# Editing a minibinder against a bacterial T9SS protein

We began with a helical minibinder of 93 residues that had no reliable placement on its target, a bacterial T9SS type A sorting domain-containing protein.

The target: MPGTDLDQIRIVPNPYHIRAQDLQYGRDAASANRITFFNLPPKCTIKIFTERGDLVKTIEHTDNSGDESWNSLTDARQTIVSGLYIAYFETPEGESVYKKFIVIR

The starting design: SRERLARMISRLIRLILASEELDPAERRVGLHMARNIKDPEKELKRAKFRINQLERRYRRRGVSENSPEFKELERIRKEYEEVKKRVEEAERQ

Computed backbone of the complex, before any changes:
């Protein structure tokens, strides 16, 4: 169900735990632990930053659903490290919100 | 000039960010994004929605229209209109 209020966006699970076997063998999309974004508007851009402000992932949500998922790999296909992350969500109209989540390796 | 417009838009975005009650990590992210103005019209559209969003948040929390916060928002909106006029003028030339 697509959302209409950006403040309702949720990131699950939080904290997100990266399993040791995923680090050792890489991530298989079918079996990987995923980070899921709920209550999204029908279309939005999702940008994931480190606490320092480094952009690690951009996701274009365009399928008109309220849900999107991510396998926790950066755009450079590197596994993210433990820490606080900032997810930035922006609609085509320019409305935006920041949400935080924690990653544990 | 295009450089002047980009600086005006970047300044406008920084003023908006200073009025948004962001924690330090969120602010760092916002400032990082403000350094990369590629499309003045798109960034101006974003700025307008952020100003409106900020006003909505103030009204929801009962912030007085006579408060320093609300007066700063009014100044930011006036600066937005000035930048908008300059972008529109540049497009006609």
């Amino acid at each position: 169900m697509p959302g209409t209020d950006l403040d309702q966006i949720r990131i699950v699970p939080n904290p997100y735990h990266i399993r040791a076997q995923d680090l050792q063998y890489g991530r298989d999309a079918a079996s990987a632990n995923r980070i899921t974004f709920f209550n999204l508007p029908p279309k939005c851009t999702i940008k994931i930053f480190t606490e320092r402000g480094d952009l690690v992932k951009t996701i274009e949500h365009t399928d008109n659903s309220g849900d999107e998922s991510w396998n926790s790999l950066t755009d450079a296909r590197q596994t993210i490290v433990s820490g606080l992350y900032i997810a930035y969500f922006e609609t085509p109209e320019g409305e935006s919100v920041y949400k935080k989540f924690i990653v544990i390796r | 000039s295009r450089e002047r417009l980009a600086r005006m838009i970047s300044r406008l975005i920084r003023l908006i960010l200073a009025s948004e009650e962001l924690d330090p990590a969120e602010r760092r992210v916002g400032l990082h994004m403000a350094r990369n103005i590629k499309d003045p019209e798109k960034e101006l559209k974003r700025a307008k929605f952020r100003i409106n969003q900020l006003e909505r948040r103030y009204r929801r929390r009962g912030v007085s229209e006579n408060s320093p916060e609300f007066k700063e928002l009014e100044r930011i909106r006036k600066e937005y209109e000035e930048v908008k006029k300059r972008v529109e003028e540049a497009e006609r030339q």

Every structure and binding outcome here was computed, not measured. Each variant was built on the incumbent, the best design so far, and edits always name binder residues.

## p.Leu22Ile + p.Arg28Tyr

Leu22 lay in a loop and Arg28 in helix 2, neither with a definite partner. Compared with the incumbent, the variant lost predicted affinity. It had no settled position, so contacts could not say why.

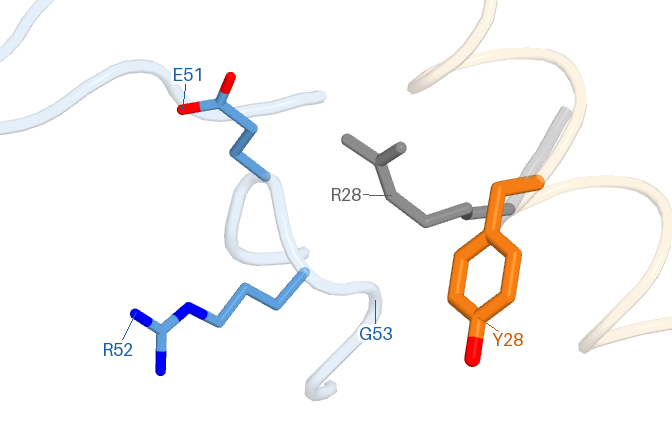
The p.Arg28Tyr edit, old side chain gray and new orange, with target Glu51, Arg52 and Gly53 in blue. Each close-up shows one of several predicted models, with close polar atoms joined by dashes; the text goes by what most predictions agree on, which may be fewer bonds.

## p.Val29Arg + p.Arg46Thr

Next, helix 2 gained a positive charge and helix 3 gave one up, at positions without established contacts. Modelled engagement with the target faded, and placement stayed uncertain.

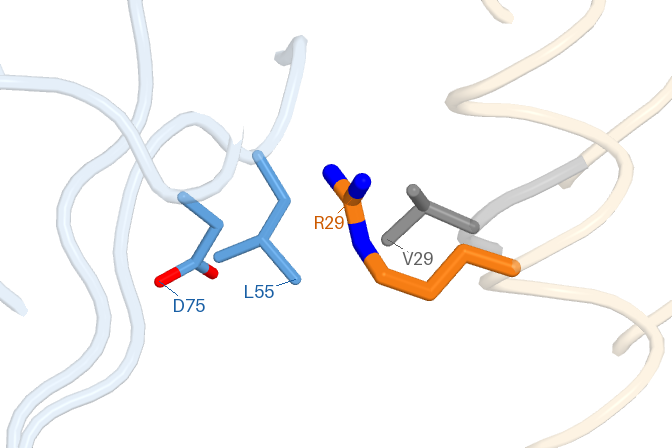
The p.Val29Arg edit with target Leu55 and Asp75, the old binder overlaid on the new pose.

## p.Glu26Pro + p.Gln53Lys

Glu26 in helix 2 and Gln53 in helix 3 also lacked clear partners. This variant was expected to bind more weakly than the incumbent. Proline can strain a helix, but there was no trustworthy complex to check that against.

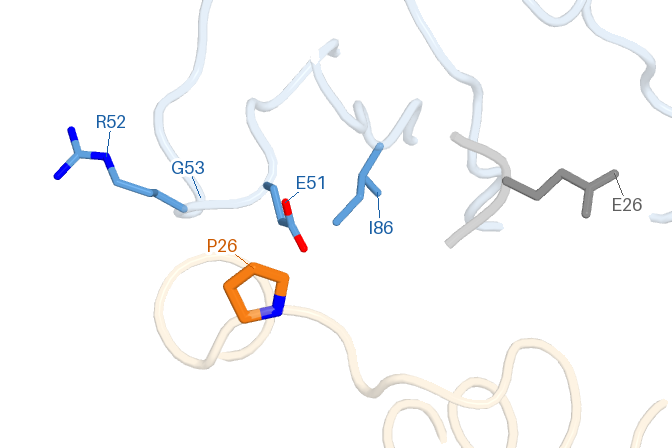
The p.Glu26Pro edit with target Glu51, Arg52 and Ile86, the old binder overlaid on the new pose.

## p.Leu17Val + p.Arg28Tyr + p.Lys45Met + p.Arg46Val

These edits shortened a helix 1 side chain and removed positive charges from helices 2 and 3, all without known contacts. The predicted effect on the binder's hold: looser. No dependable interface emerged to explain it.

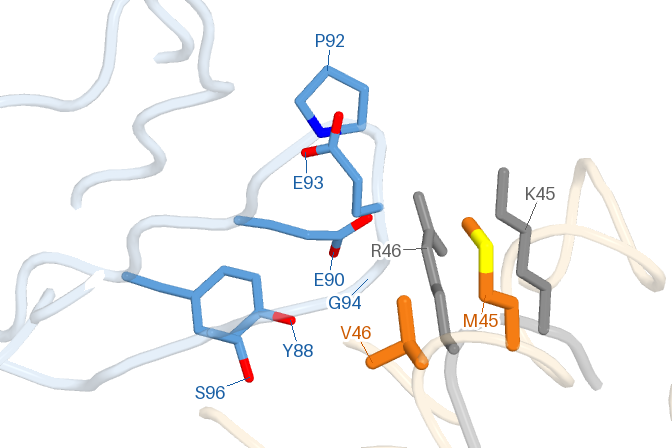
The p.Lys45Met + p.Arg46Val edits with target Tyr88, Glu90, Pro92 and Glu93.

## p.Arg28Asp + p.Gly30Ala

In helix 2, still unplaced, one edit reversed a charge and the other added a methyl group. Relative to the incumbent, computed affinity fell. The docking remained unresolved, and we kept the starting design.

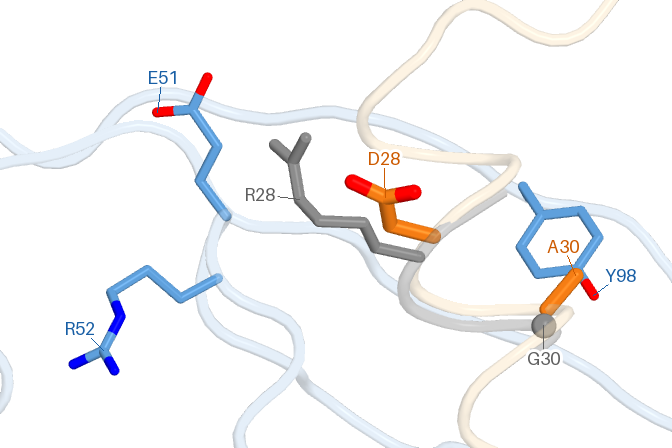
The p.Arg28Asp + p.Gly30Ala edits with target Glu51, Arg52 and Tyr98.

## p.Met33Phe + p.Arg57Ser

Met33 in helix 2 became aromatic, and Arg57 in helix 3 became small and neutral. Neither had an assignable partner before. Predicted engagement intensified greatly, making this the incumbent.

Now we had a credible pose. Binder Phe33 rested against target Lys47 and Tyr88, while binder Ser57 made no lasting contact. A rigid ring plausibly suited the tyrosine and the lysine's hydrocarbon stem, though neither edit was tested alone.

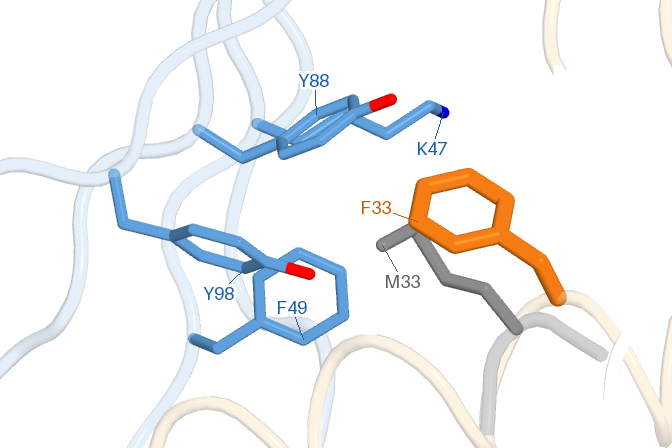
The p.Met33Phe edit with target Lys47, Phe49, Tyr88 and Tyr98.

## p.Phe33Met + p.Lys45Arg

The ring against target Lys47 and Tyr88 reverted to methionine. Binder Lys45, grazing target Pro92, Glu93 and Gly94, became arginine. Binding was expected to be far weaker than the incumbent's.

Binder Met33 lay against target Phe49, Tyr88 and Tyr98, and binder Arg45 only brushed the target. Binder Glu26, Arg28 and His32 lost packing, although binder Lys42 gained a salt bridge to target Glu90. The ring may have seated the whole helix, but again a second edit clouded the comparison.

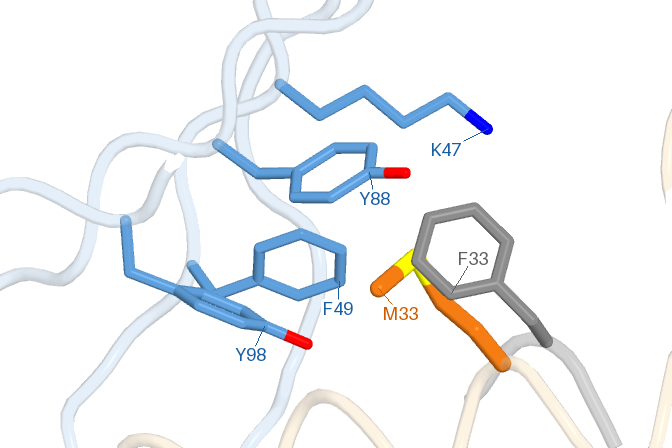
The p.Phe33Met edit with target Lys47, Phe49, Tyr88 and Tyr98.

## p.Lys42Arg + p.Glu43Asp

Both helix 3 edits preserved charge. Binder Lys42 had skimmed target Thr45 and Glu90, and binder Glu43 had no consistent partner. The modelled hold: tighter, so both edits were carried forward.

Binder Arg42 packed against target Glu90 and Pro92, formed a salt bridge with that glutamate, and hydrogen-bonded to the target backbone at Thr91 and Pro92. Binder Asp43 stayed unengaged. Arginine's broad array of hydrogen-bond donors may have helped, though its share was not isolated.

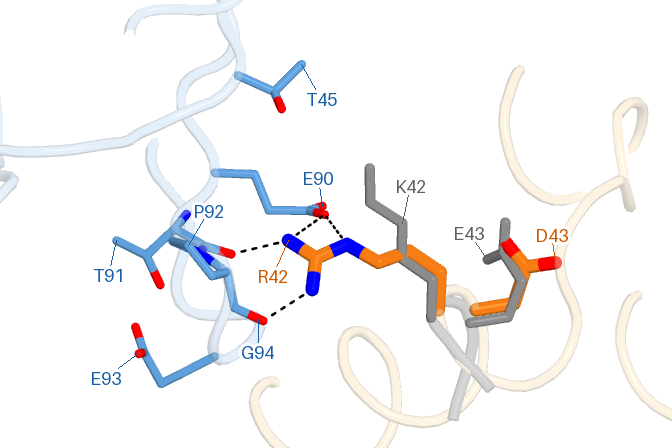
The p.Lys42Arg + p.Glu43Asp edits with target Thr45, Glu90, Thr91 and Pro92.

## p.Ala25Thr + p.Phe49Tyr

Binder Ala25 in helix 2 touched target Ile86, and binder Phe49 in helix 3 lay over target Gly94 and Glu95. Against the incumbent, this variant lost predicted affinity.

Both replacements kept those partners, but binder Glu26 slipped off target Lys100. Perhaps the branched, polar threonine fitted poorly against isoleucine, though either edit could have been responsible.

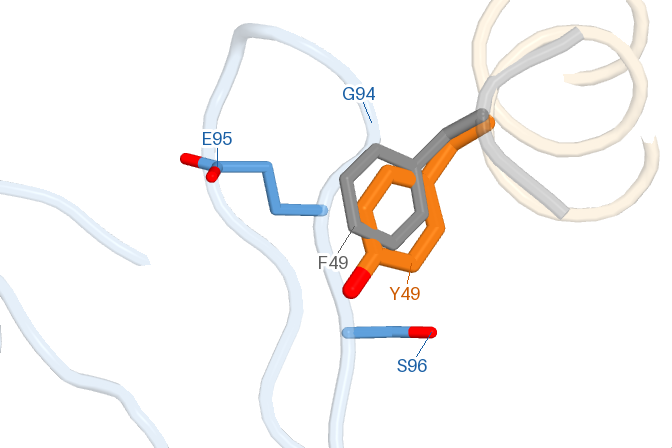
The p.Phe49Tyr edit with target Gly94, Glu95 and Ser96.

## p.Arg28Val + p.His32Arg

In helix 2, Arg28 had hydrogen-bonded to the backbone of target Glu51 and leaned on target Arg52. Binder His32 had covered target Phe49 and Leu55. Computed engagement faded sharply.

Valine still touched target Arg52, but without the hydrogen bond. Binder Arg32 kept target Phe49, left Leu55 and bonded to the target's Gly53 backbone. Contacts shifted elsewhere too, with binder Phe33 trading target Lys47 for Phe49. The missing bond and a charge on a greasy patch could both have cost something.

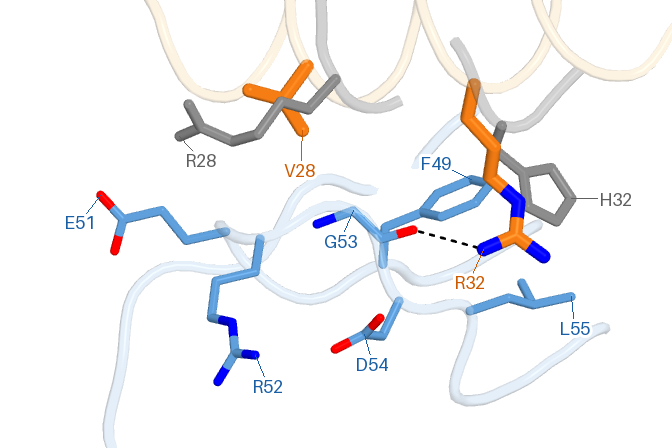
The p.Arg28Val + p.His32Arg edits with target Phe49, Glu51, Arg52, Gly53 and Leu55.

## p.Leu22Ile + p.Asp23Gln + p.Gly30Ser + p.Arg46Met

Binder Leu22 and Gly30 had grazed target Tyr98. The binder's loop residue Asp23 formed a salt bridge with target Lys100, while binder Arg46 bridged to target Glu90 and hydrogen-bonded to target Tyr88. The variant was expected to bind far more weakly than the incumbent.

It could no longer be placed reliably. Neutralizing the salt-bridging residues was a plausible cause, though no single edit could be blamed.

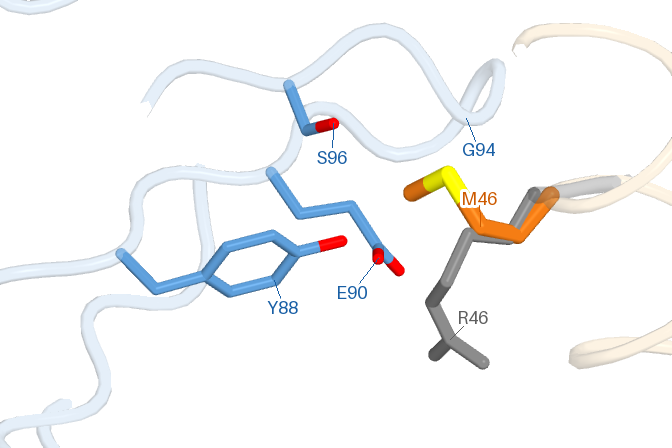
The p.Arg46Met edit with target Tyr88 and Glu90, the variant overlaid on the earlier pose.

## p.Glu20Asp + p.Phe49Tyr + p.Arg56Lys + p.Glu91Leu

Of these binder residues, only Phe49 had steady partners, target Gly94 and Glu95. The others sat in a loop, helix 3 and helix 4. The predicted grip: tighter, and this became the incumbent.

Binder Tyr49 kept those partners and reached target Ser96, hydrogen-bonding to its backbone. Binder Arg42 left target Thr91 and Pro92 for a hydrogen bond to target Thr45. The other replacements made no stable contact. The hydroxyl may have helped, but the same edit had missed that serine alongside p.Ala25Thr, so any benefit seemed to depend on context.

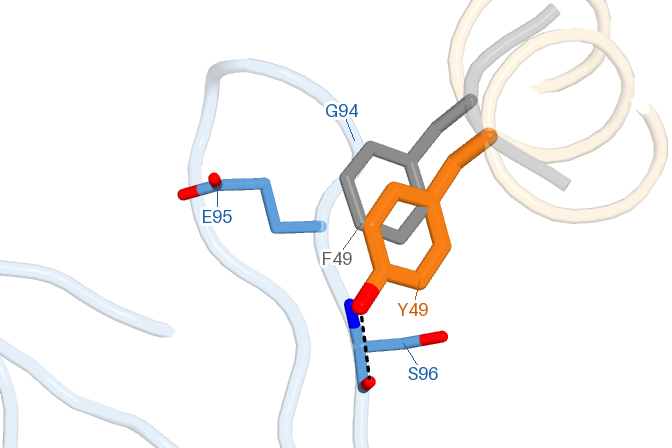
The p.Phe49Tyr edit with target Gly94, Glu95 and Ser96.

## p.Glu26Lys + p.Lys45His + p.Arg46Gln + p.Tyr49Arg

Binder Glu26 had rested on target Tyr98 and Lys100. Along helix 3, Lys45 met target Pro92 and Glu93, Arg46 held target Tyr88 and Glu90, and Tyr49 spanned target Gly94 to Ser96. Compared with the incumbent, predicted affinity dropped steeply.

No clear docking survived. Reversing a charge beside lysine, breaking a salt bridge and removing a ring might each have contributed.

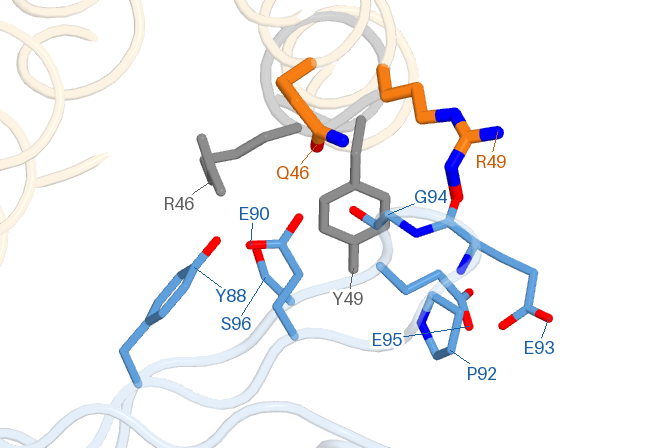
The p.Arg46Gln + p.Tyr49Arg edits with target Tyr88, Glu90, Glu95 and Ser96.

## p.Arg28Asn + p.Arg42Lys

Binder Arg28 had engaged target Glu51 and Arg52, and binder Arg42 had held target Thr45 and Glu90. Modelled engagement remained about steady, and the incumbent stayed.

Asparagine preserved both the backbone hydrogen bond and the packing, suggesting that position 28 could manage with a neutral donor. Lysine merely brushed target Thr45, so the salt bridge from position 42 seemed dispensable here, unless the edits offset each other.

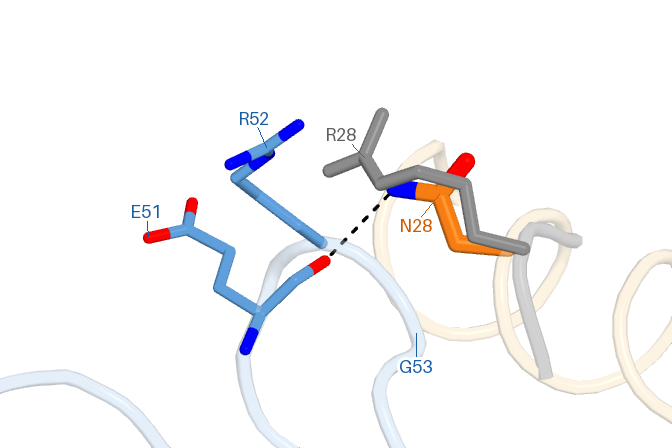
The p.Arg28Asn edit with target Glu51, Arg52 and Gly53.

## p.Asp23Trp + p.Glu26Leu

Hydrophobic residues replaced binder Asp23, paired with target Lys100, and binder Glu26, lying against target Tyr98 and Lys100. Expected binding was far weaker than the incumbent's.

The binder lost its defined position, possibly because the lysine needed an acidic neighbor or because tryptophan was too bulky.

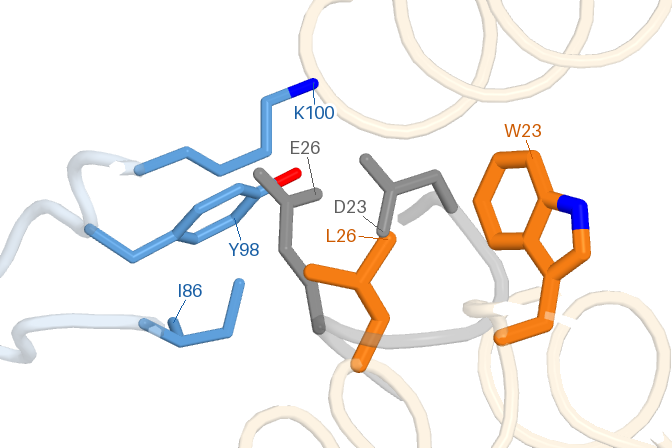
The p.Asp23Trp + p.Glu26Leu edits with target Ile86, Tyr98 and Lys100.

## p.Glu26Arg + p.Phe33Ala + p.Arg46Lys + p.Arg50Ala

On the binder, Glu26 had touched target Tyr98 and Lys100, Phe33 target Lys47 and Tyr88, and Arg46 target Tyr88 and Glu90. Arg50 in helix 3 had skimmed target Ser96 and Tyr98. The computed hold: much looser.

Placement became uncertain. Losing the ring and putting a positive charge beside target Lys100 were reasonable suspects, but the effects could not be separated.

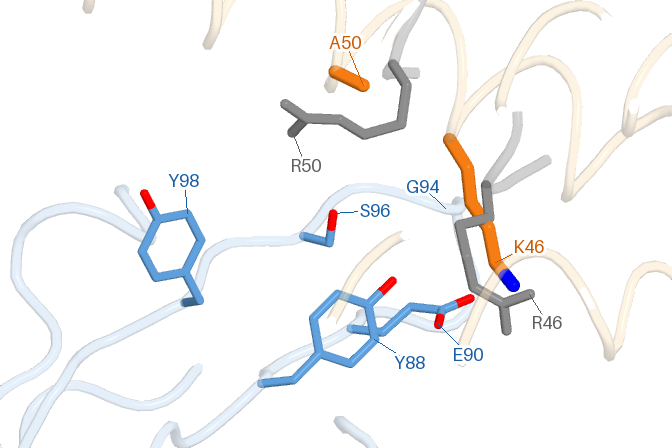
The p.Arg46Lys + p.Arg50Ala edits with target Tyr88, Glu90, Ser96 and Tyr98.

## The resulting design

The best design carried p.Glu20Asp + p.Met33Phe + p.Lys42Arg + p.Glu43Asp + p.Phe49Tyr + p.Arg56Lys + p.Arg57Ser + p.Glu91Leu. It was predicted to bind far better than the start, through a confidently modelled interface.

Its sequence: SRERLARMISRLIRLILASDELDPAERRVGLHFARNIKDPERDLKRAKYRINQLEKSYRRRGVSENSPEFKELERIRKEYEEVKKRVEEALRQ

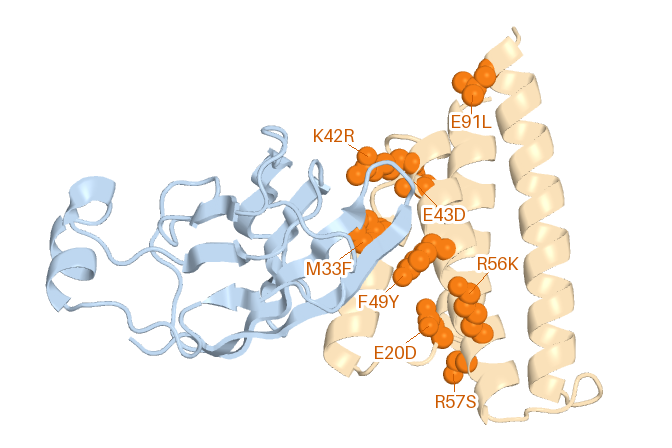
The final complex, target pale blue and binder pale orange, with side chains changed from the start as orange spheres.

So what did this target want? On binder helix 2, the predictions favored aromatic Phe33 against target Lys47 and Tyr88, with small Ala25, nonpolar Val29 and the His32 ring covering target Phe49, Leu55, Ile86 and Tyr98. They favored acidic binder residues at 23 and 26 near target Lys100, and a hydrogen-bond donor at 28 for the target's Glu51 backbone.

On helix 3, they favored Arg46 for target Tyr88 and Glu90, Lys45 beside target Pro92, Tyr49 reaching target Ser96 and, less firmly, arginine at 42. Since edits always came in groups, the warnings were inferences too: avoid removing the ring at 33, putting arginine at 32, or neutralizing or reversing the charges facing target Glu90 and Lys100.